The target was an accessory gland protein from Pancrustacea, the group that includes insects and crustaceans; the sequence used may be just one domain of it. The binding site was made largely of loops, supported by neighbouring strands and a helix.

The target sequence: MIKTASPSDDLPIGTDKQGNIVLKIQAKPGAKVNGITGMDSEGVGVQISAPPVEGEANSELVKYIASVLGLRKSDVSLDRGSRSRQKTLVVTGSCITKEDVLNKLKMEIDRN

The starting design, a 90-residue minibinder: QYKVPEEFKDDKDKVWYAKDELWEYVAYIESFLSSGGGSLSSLFGVISKENLRSFIRFAEDVIKNNRSLISDEDYKEMRYNISYLKRILQ

Computed backbone of the complex, before any changes:
């Protein structure tokens, strides 16, 4: 199967030195429903419905992405070195592949 | 007193959290008010004015106590967002 995107610099999906999958997220708070709005080399567009109360928006982002990927919330974490709008999520302790992640994200985009 | 999530106890994490949460509040409110039917009255049915006031005080304290950890760019962004939120509360 031929990938439609060129290697790593055209995809918002990478790996770190430990082999964890790394996702670049363009966060969009204030939506009525959670959703993935698109994907390009700048990131995965994710809209989140949770209000910004005591970190609920970030917590909902992590929970939503874990659910889309079929993972536990504990398998996904938010990296704190990222800018507020451009967030980085790290997927750890899972057998999921980058191709699986890409396919699950595309399926969620089609659902919206 | 504003309740900071447990994972943001040290000063660098508090700075990041304050900056991020300020952005989250502003972006949420702007999206809420620009949607059809969004109003300040309905906004404050979803978020508490008192909680927002408490958060602003926390963010101002974070800036005051940790200015050396905050870049000039981030400082300007945080101050702009605080001003926006205070106007929303008027």
């Amino acid at each position: 199967m031929i990938k439609t995107a060129s290697p790593s610099d055209d995809l918002p999906i990478g790996t770190d030195k430990q082999g964890n999958i790394v996702l670049k997220i363009q966060a969009k708070p204030g939506a009525k429903v959670n959703g993935i709005t698109g994907m390009d080399s700048e990131g995965v567009g994710v809209q989140i419905s949770a209000p910004p109360v005591e970190g609920e928006a970030n917590s909902e982002l992590v929970k939503y992405i874990a659910s889309v990927l079929g993972l536990r919330k504990s398998d996904v974490s938010l990296d704190r070195g990222s800018r507020s709008r451009q967030k980085t999520l790290v997927v750890t302790g899972s057998c999921i592949t980058k191709e699986d992640v890409l396919n699950k994200l595309k399926m969620e985009i089609d659902r919206n | 007193q504003y309740k900071v999530p447990e994972e943001f106890k040290d000063d660098k994490d508090k700075v990041w959290y304050a900056k991020d949460e300020l952005w989250e509040y502003v972006a949420y409110i702007e999206s809420f008010l620009s949607s059809g039917g969004g109003s300040l009255s309905s906004l404050f049915g979803v978020i508490s004015k008192e909680n927002l006031r408490s958060f602003i005080r926390f963010a101002e304290d974070v800036i005051k106590n940790n200015r050396s950890l905050i870049s000039d760019e981030d400082y300007k962004e945080m101050r702009y967002n605080i001003s926006y939120l205070k106007r929303i509360l008027q």

The binder laid its first helix across the target's Pro29 and Gly30, the loop from Ser49 to Gly55, and the stretch from Leu78 to Lys87. All the structures and changes in binding that follow were computed, and none was measured in the lab.

## Trial 1: Positions 21, 28 and 31

We began with methionine in place of Glu21, aspartate in place of Tyr28 and glutamine in place of Ser31. Relative to the starting design, the predicted interaction was far weaker.

In the binder's first helix, Glu21 had hydrogen-bonded to the backbone of target Glu54 and Gly55, Tyr28 had covered target Gly30, Pro51 and Pro52, and Ser31 had bonded to Gly30. The variant could not be placed reliably, and no single mutation could be blamed.

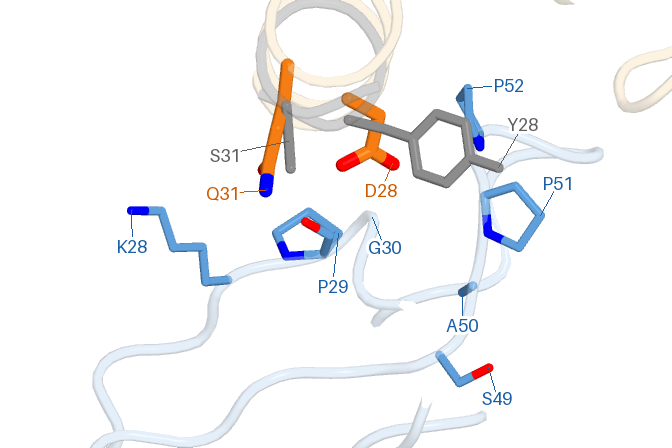
Aspartate in place of Tyr28 and glutamine in place of Ser31 near target Gly30, Pro51 and Pro52, with old side chains gray, new ones orange and target residues blue. Here and below, any dashes link polar atoms that lie close in one sampled model; the description keeps to bonds found in a majority of the models.

## Trial 2: Position 24

Glutamine in place of Glu24 roughly matched the starting design in predicted binding.

This helix position traded a salt bridge with target Lys87 for a hydrogen bond to target Asn58. The charge seemed dispensable, but we kept the starting design.

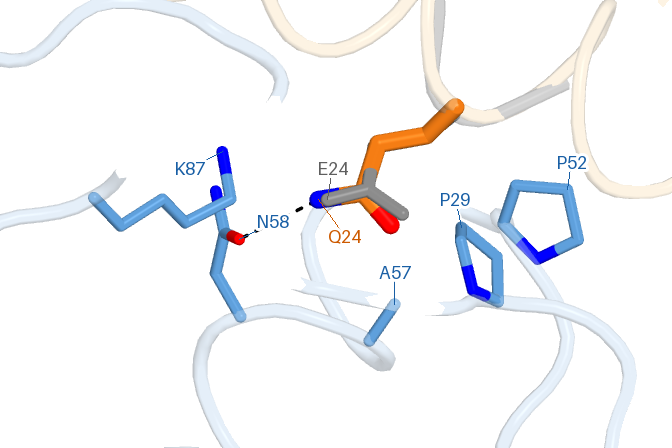
Glutamine in place of Glu24, with target Asn58 and Lys87.

## Trial 3: Positions 5, 8 and 28

With serine in place of Pro5, tyrosine in place of Phe8 and tryptophan in place of Tyr28, the modelled grip was far worse.

Trp28 covered the same patch as the tyrosine. In the binder's opening loop, however, position 5 lost a faint contact with target Glu54, and positions 7 and 8 left target Arg80, which paired with binder Glu6 instead. Binder Tyr25 also lost its hydrogen bond to target Pro52. The rearrangement may have been costly, but its cause was not isolated.

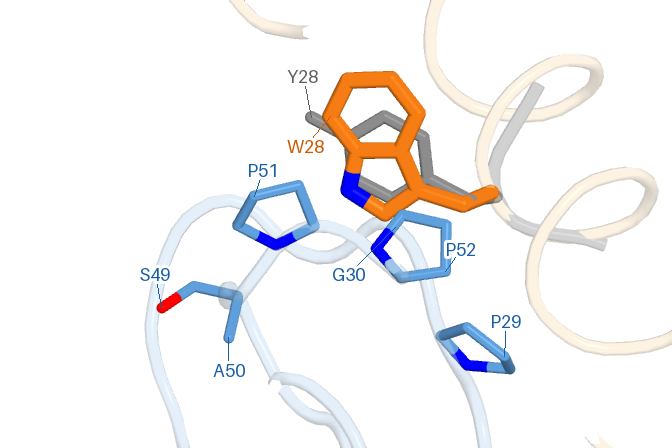
Tryptophan in place of Tyr28, with target Gly30, Pro51 and Pro52.

## Trial 4: Position 21

The variant with aspartate in place of Glu21 was expected to lose a great deal of affinity.

No dependable binding arrangement emerged. Aspartate keeps the charge but is one carbon shorter, so it probably could not reach the backbone of target Glu54 and Gly55.

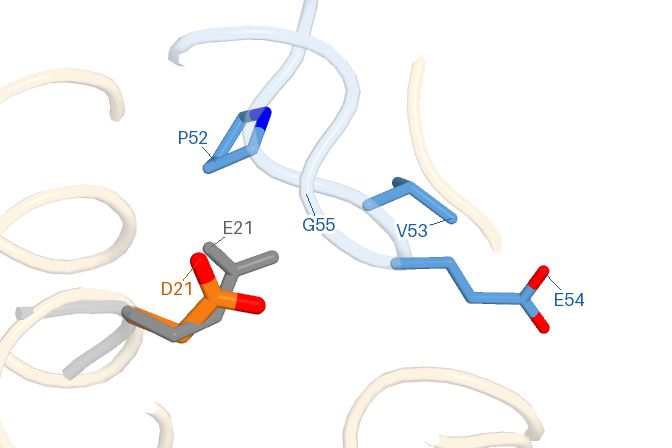
Aspartate in place of Glu21, with target Glu54 and Gly55.

## Trial 5: Position 19

With tyrosine in place of Lys19, the design was predicted to bind worse.

The lysine, on the first helix, had only grazed target Ser84. Tyrosine leaned against target Arg83 and hydrogen-bonded to its backbone, but binder Trp23 lost contact with target Pro29 and Ser84. The new contacts may have come at the expense of more useful ones.

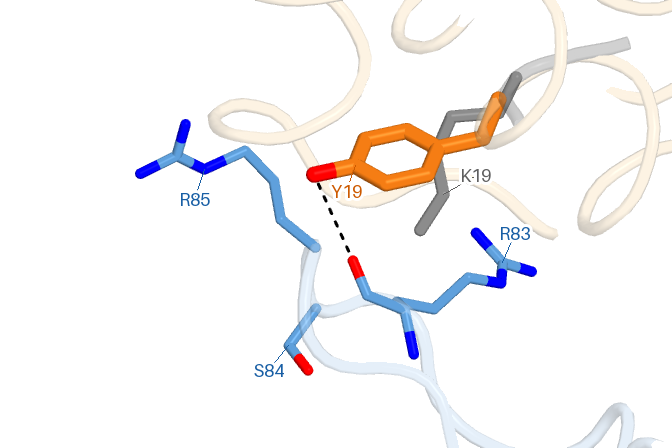
Tyrosine in place of Lys19, with target Arg83 and Ser84.

## Trial 6: Positions 2, 20 and 27

Glutamine in place of Tyr2, serine in place of Asp20 and aspartate in place of Ala27 made the computed interaction far weaker.

Binder Tyr2 had rested against target Glu54, Asp20 had linked target Asn58 and Lys87, and Ala27 had touched target Pro29. The new complex was too uncertain to read. Losing a salt bridge or putting charge against proline could each have hurt.

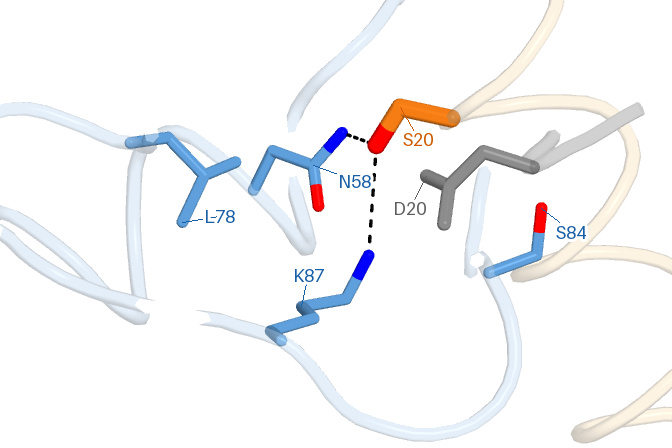
Serine in place of Asp20, with target Asn58, Ser84 and Lys87.

## Trial 7: Positions 8, 19 and 21

Next came methionine in place of Phe8, histidine in place of Lys19 and asparagine in place of Glu21. In predicted binding, this set fell far short of the best design so far, still the original.

No convincing complex formed. Asparagine is as short as aspartate, so reach may again have mattered, though the ring against target Arg80 and the lysine near target Ser84 were also gone.

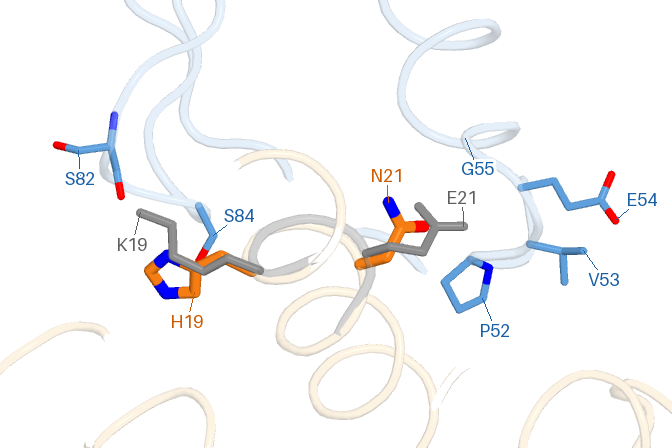
Asparagine in place of Glu21 and histidine in place of Lys19, with target Glu54, Gly55 and Ser84.

## Trial 8: Position 8

With tyrosine in place of Phe8, the predicted grip was about the same.

Either ring lay against target Arg80, as aromatic rings often do with arginine. This mutation alone therefore did not account for trial 3. We kept phenylalanine.

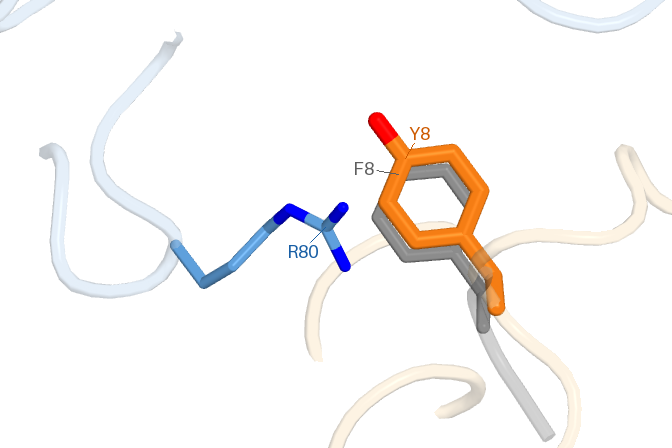
Tyrosine in place of Phe8, with target Arg80.

## Trial 9: Positions 7, 17 and 21

Aspartate in place of Glu7, methionine in place of Tyr17 and arginine in place of Glu21 brought a large expected loss of affinity.

Binder Glu7 had contacted target Arg80, while Tyr17 and Glu21 had both bonded to the backbone of target Gly55. The variant's position was unresolved. Arginine cannot accept hydrogen bonds as glutamate does, making it a plausible but unproven cause.

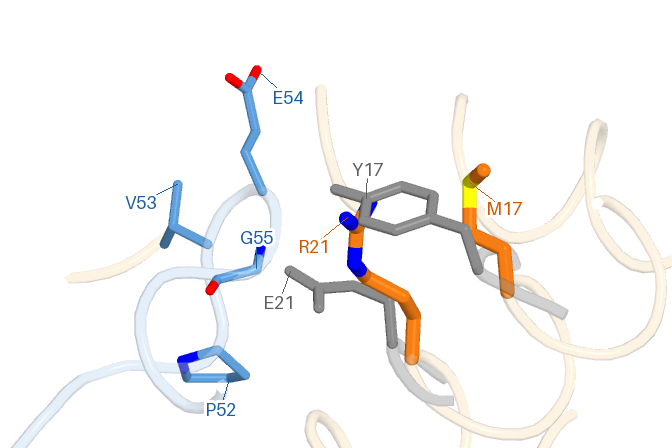
Arginine in place of Glu21 and methionine in place of Tyr17, with target Glu54 and Gly55.

## Trial 10: Position 2

The variant with tryptophan in place of Tyr2 was predicted to bind worse.

The larger ring still met target Glu54, but binder Tyr17 lost its hydrogen bond to neighbouring Gly55. The added bulk may have disturbed the fit around that target loop.

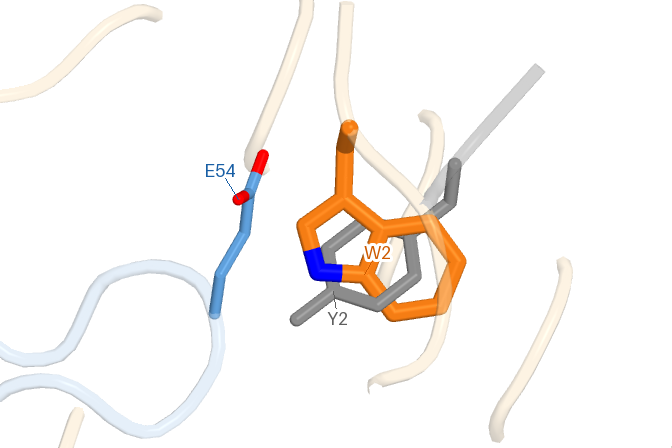
Tryptophan in place of Tyr2, with target Glu54.

## Trial 11: Positions 16, 24 and 27

With glutamate in place of Trp16, glutamine in place of Glu24 and leucine in place of Ala27, the modelled interaction became far weaker.

No trustworthy structure resulted. Gln24 had been tolerated alone, which pointed to the other mutations. Binder Trp16 had lain against target Leu78 and Arg80 and bonded to the backbone of Arg80 and Ser82, a role glutamate could hardly fill. Leucine might also have crowded target Pro29.

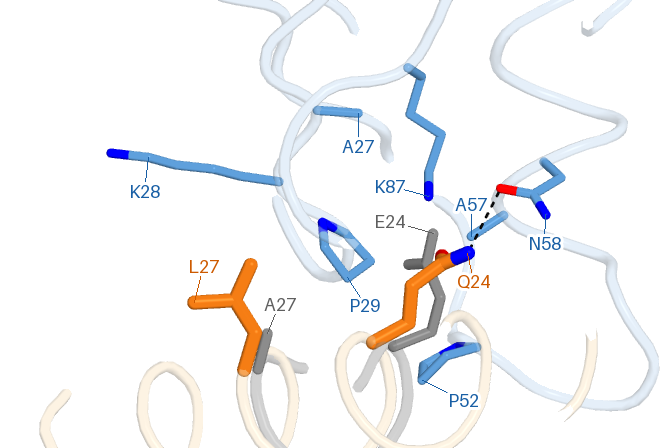
Glutamine in place of Glu24 and leucine in place of Ala27, with target Pro29, Asn58 and Lys87.

## Trial 12: Positions 7, 19 and 21

The combination of aspartate in place of Glu7, tyrosine in place of Lys19 and lysine in place of Glu21 far underperformed the best design so far in the prediction.

Its contacts could not be established. Tyr19 had already been unfavorable alone, and lysine reversed the charge facing target Glu54 and Gly55. Any effect of Asp7 near target Arg80 was obscured.

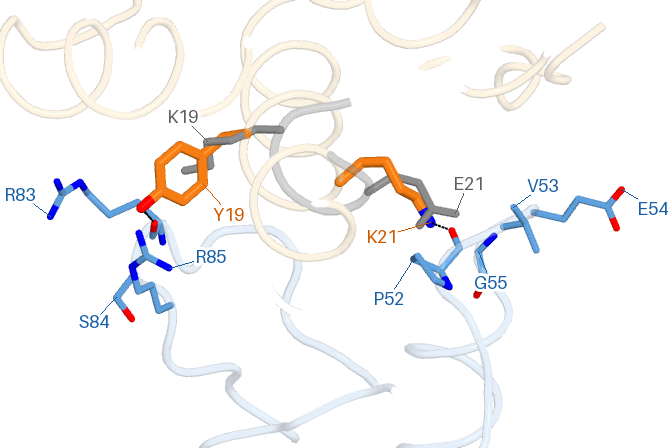
Lysine in place of Glu21 and tyrosine in place of Lys19, with target Glu54, Gly55, Arg83 and Ser84.

## Trial 13: Position 24

With methionine in place of Glu24, the predicted grip was better.

The salt bridge to target Lys87 gave way to nonpolar contact with target Pro29, Ala57 and Lys87. Since glutamine had removed the charge without benefit, the gain probably came from filling a partly hydrophobic hollow. This became the best design so far, and Met24 was carried forward.

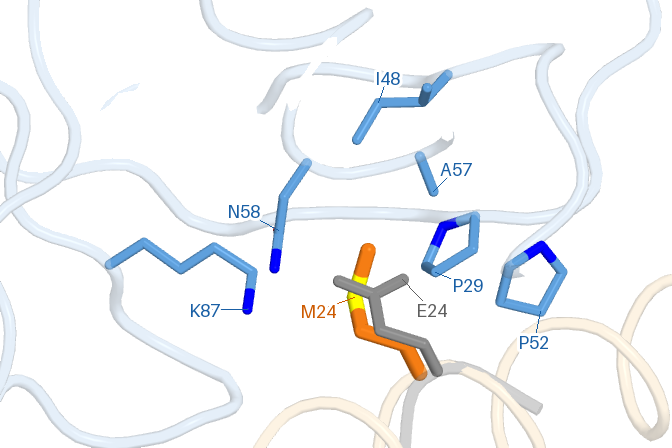
Methionine in place of Glu24, with target Pro29, Ala57 and Lys87.

## Trial 14: Position 21

On that background, methionine in place of Glu21 was expected to cost a great deal of affinity.

The binder could no longer be positioned with confidence. Methionine has the length, but lacks the carboxylate that bonded to target Glu54 and Gly55. What suited position 24 apparently did not suit exposed backbone.

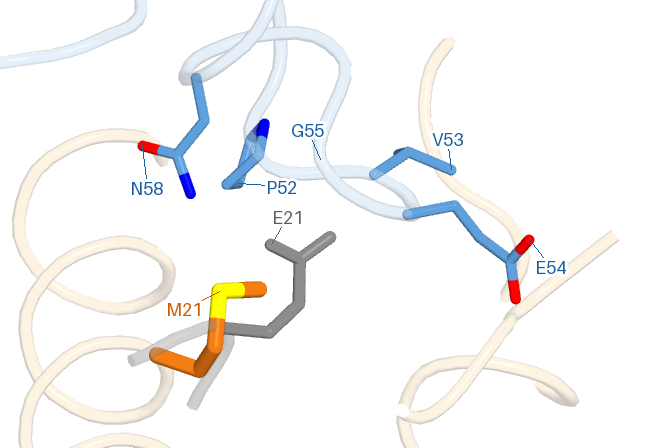
Methionine in place of Glu21, with target Glu54 and Gly55.

## Trial 15: Positions 7, 14 and 17

The variant with aspartate in place of Glu7, leucine in place of Lys14 and phenylalanine in place of Tyr17 was predicted to bind better.

In the Met24 design, Glu7 had merely rested against target Arg80; Asp7 formed a salt bridge and a backbone hydrogen bond with it. Phe17 gave up tyrosine's hydrogen bond and lay against target Gly55. Helix position 14 had no lasting target contact either way. Binder Tyr2 and Lys3 also gained hydrogen bonds to target Glu54.

A better-seated opening loop may explain the gain, though no mutation could be credited alone. All three were carried forward.

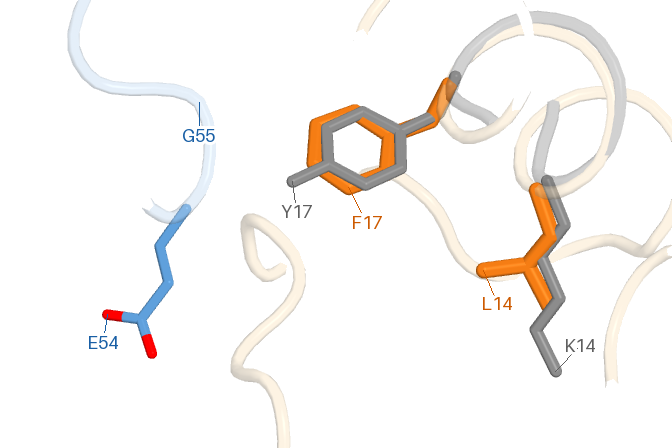
Phenylalanine in place of Tyr17 and leucine in place of Lys14, with target Glu54 and Gly55.

## Trial 16: Positions 21, 27 and 35

Relative to the best design so far, glutamine in place of Glu21, methionine in place of Ala27 and arginine in place of Ser35 weakened the predicted interaction.

Binder Gln21 bonded to the backbone of target Pro52 instead of Glu54 and Gly55. Met27 stayed against target Pro29, and Arg35, at a previously unengaged loop position, reached target Gly30 and Lys32. Binder Lys3 lost its bond to target Glu54, and Trp23 and Ile47 lost contacts too. The additions apparently did not cover the losses, and the set was dropped.

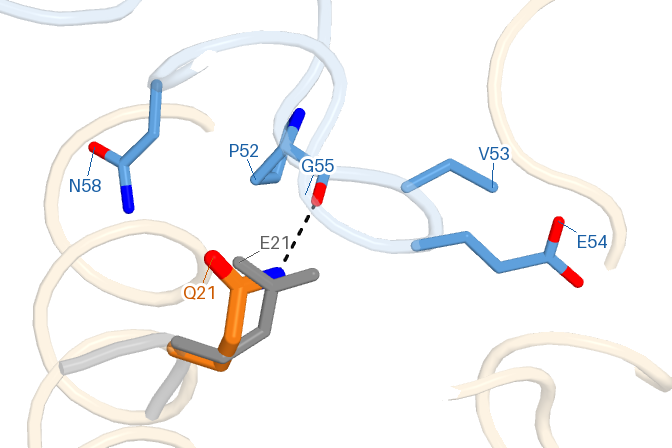
Glutamine in place of Glu21, with target Pro52, Glu54 and Gly55.

## What the target wanted

The best design overall came from trial 15 and carried Asp7, Leu14, Phe17 and Met24. It had a confidently modelled interface and was predicted to bind far better than the start.

Its sequence: QYKVPEDFKDDKDLVWFAKDELWMYVAYIESFLSSGGGSLSSLFGVISKENLRSFIRFAEDVIKNNRSLISDEDYKEMRYNISYLKRILQ

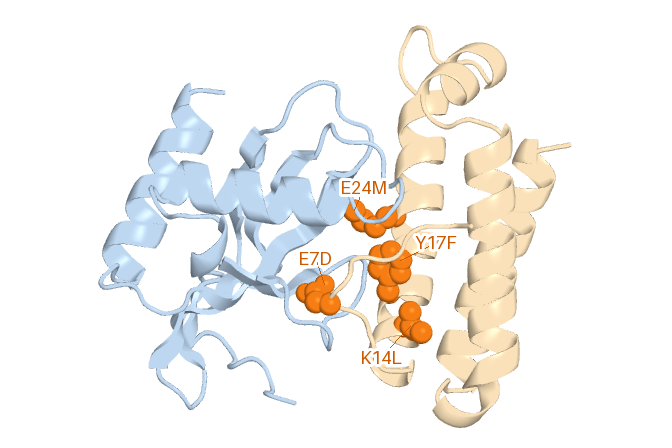
The final complex, with the target pale blue, the binder pale orange and side chains that differ from the start as orange spheres.

The predictions favored glutamate at binder position 21, apparently for both its reach and its hydrogen bonds to the backbone of target Glu54 and Gly55. At position 24 they favored methionine, a flexible nonpolar side chain between target Pro29, Ala57 and Lys87.

Around target Arg80, the favored design placed acids at 7 and 13, an aromatic ring at 8 and tryptophan at 16. Binder Asp20 linked target Asn58 and Lys87, Phe17 covered Gly55, and Trp23, Tyr25, Ala27 and Tyr28 met the target's prolines, although none of these was tested alone.

The predictions argued against shortening Glu21 or making it nonpolar, and every combination that made it an amide or a base also fared worse. They likewise disfavored tryptophan at 2 and tyrosine at 19, where larger rings came with lost contacts elsewhere.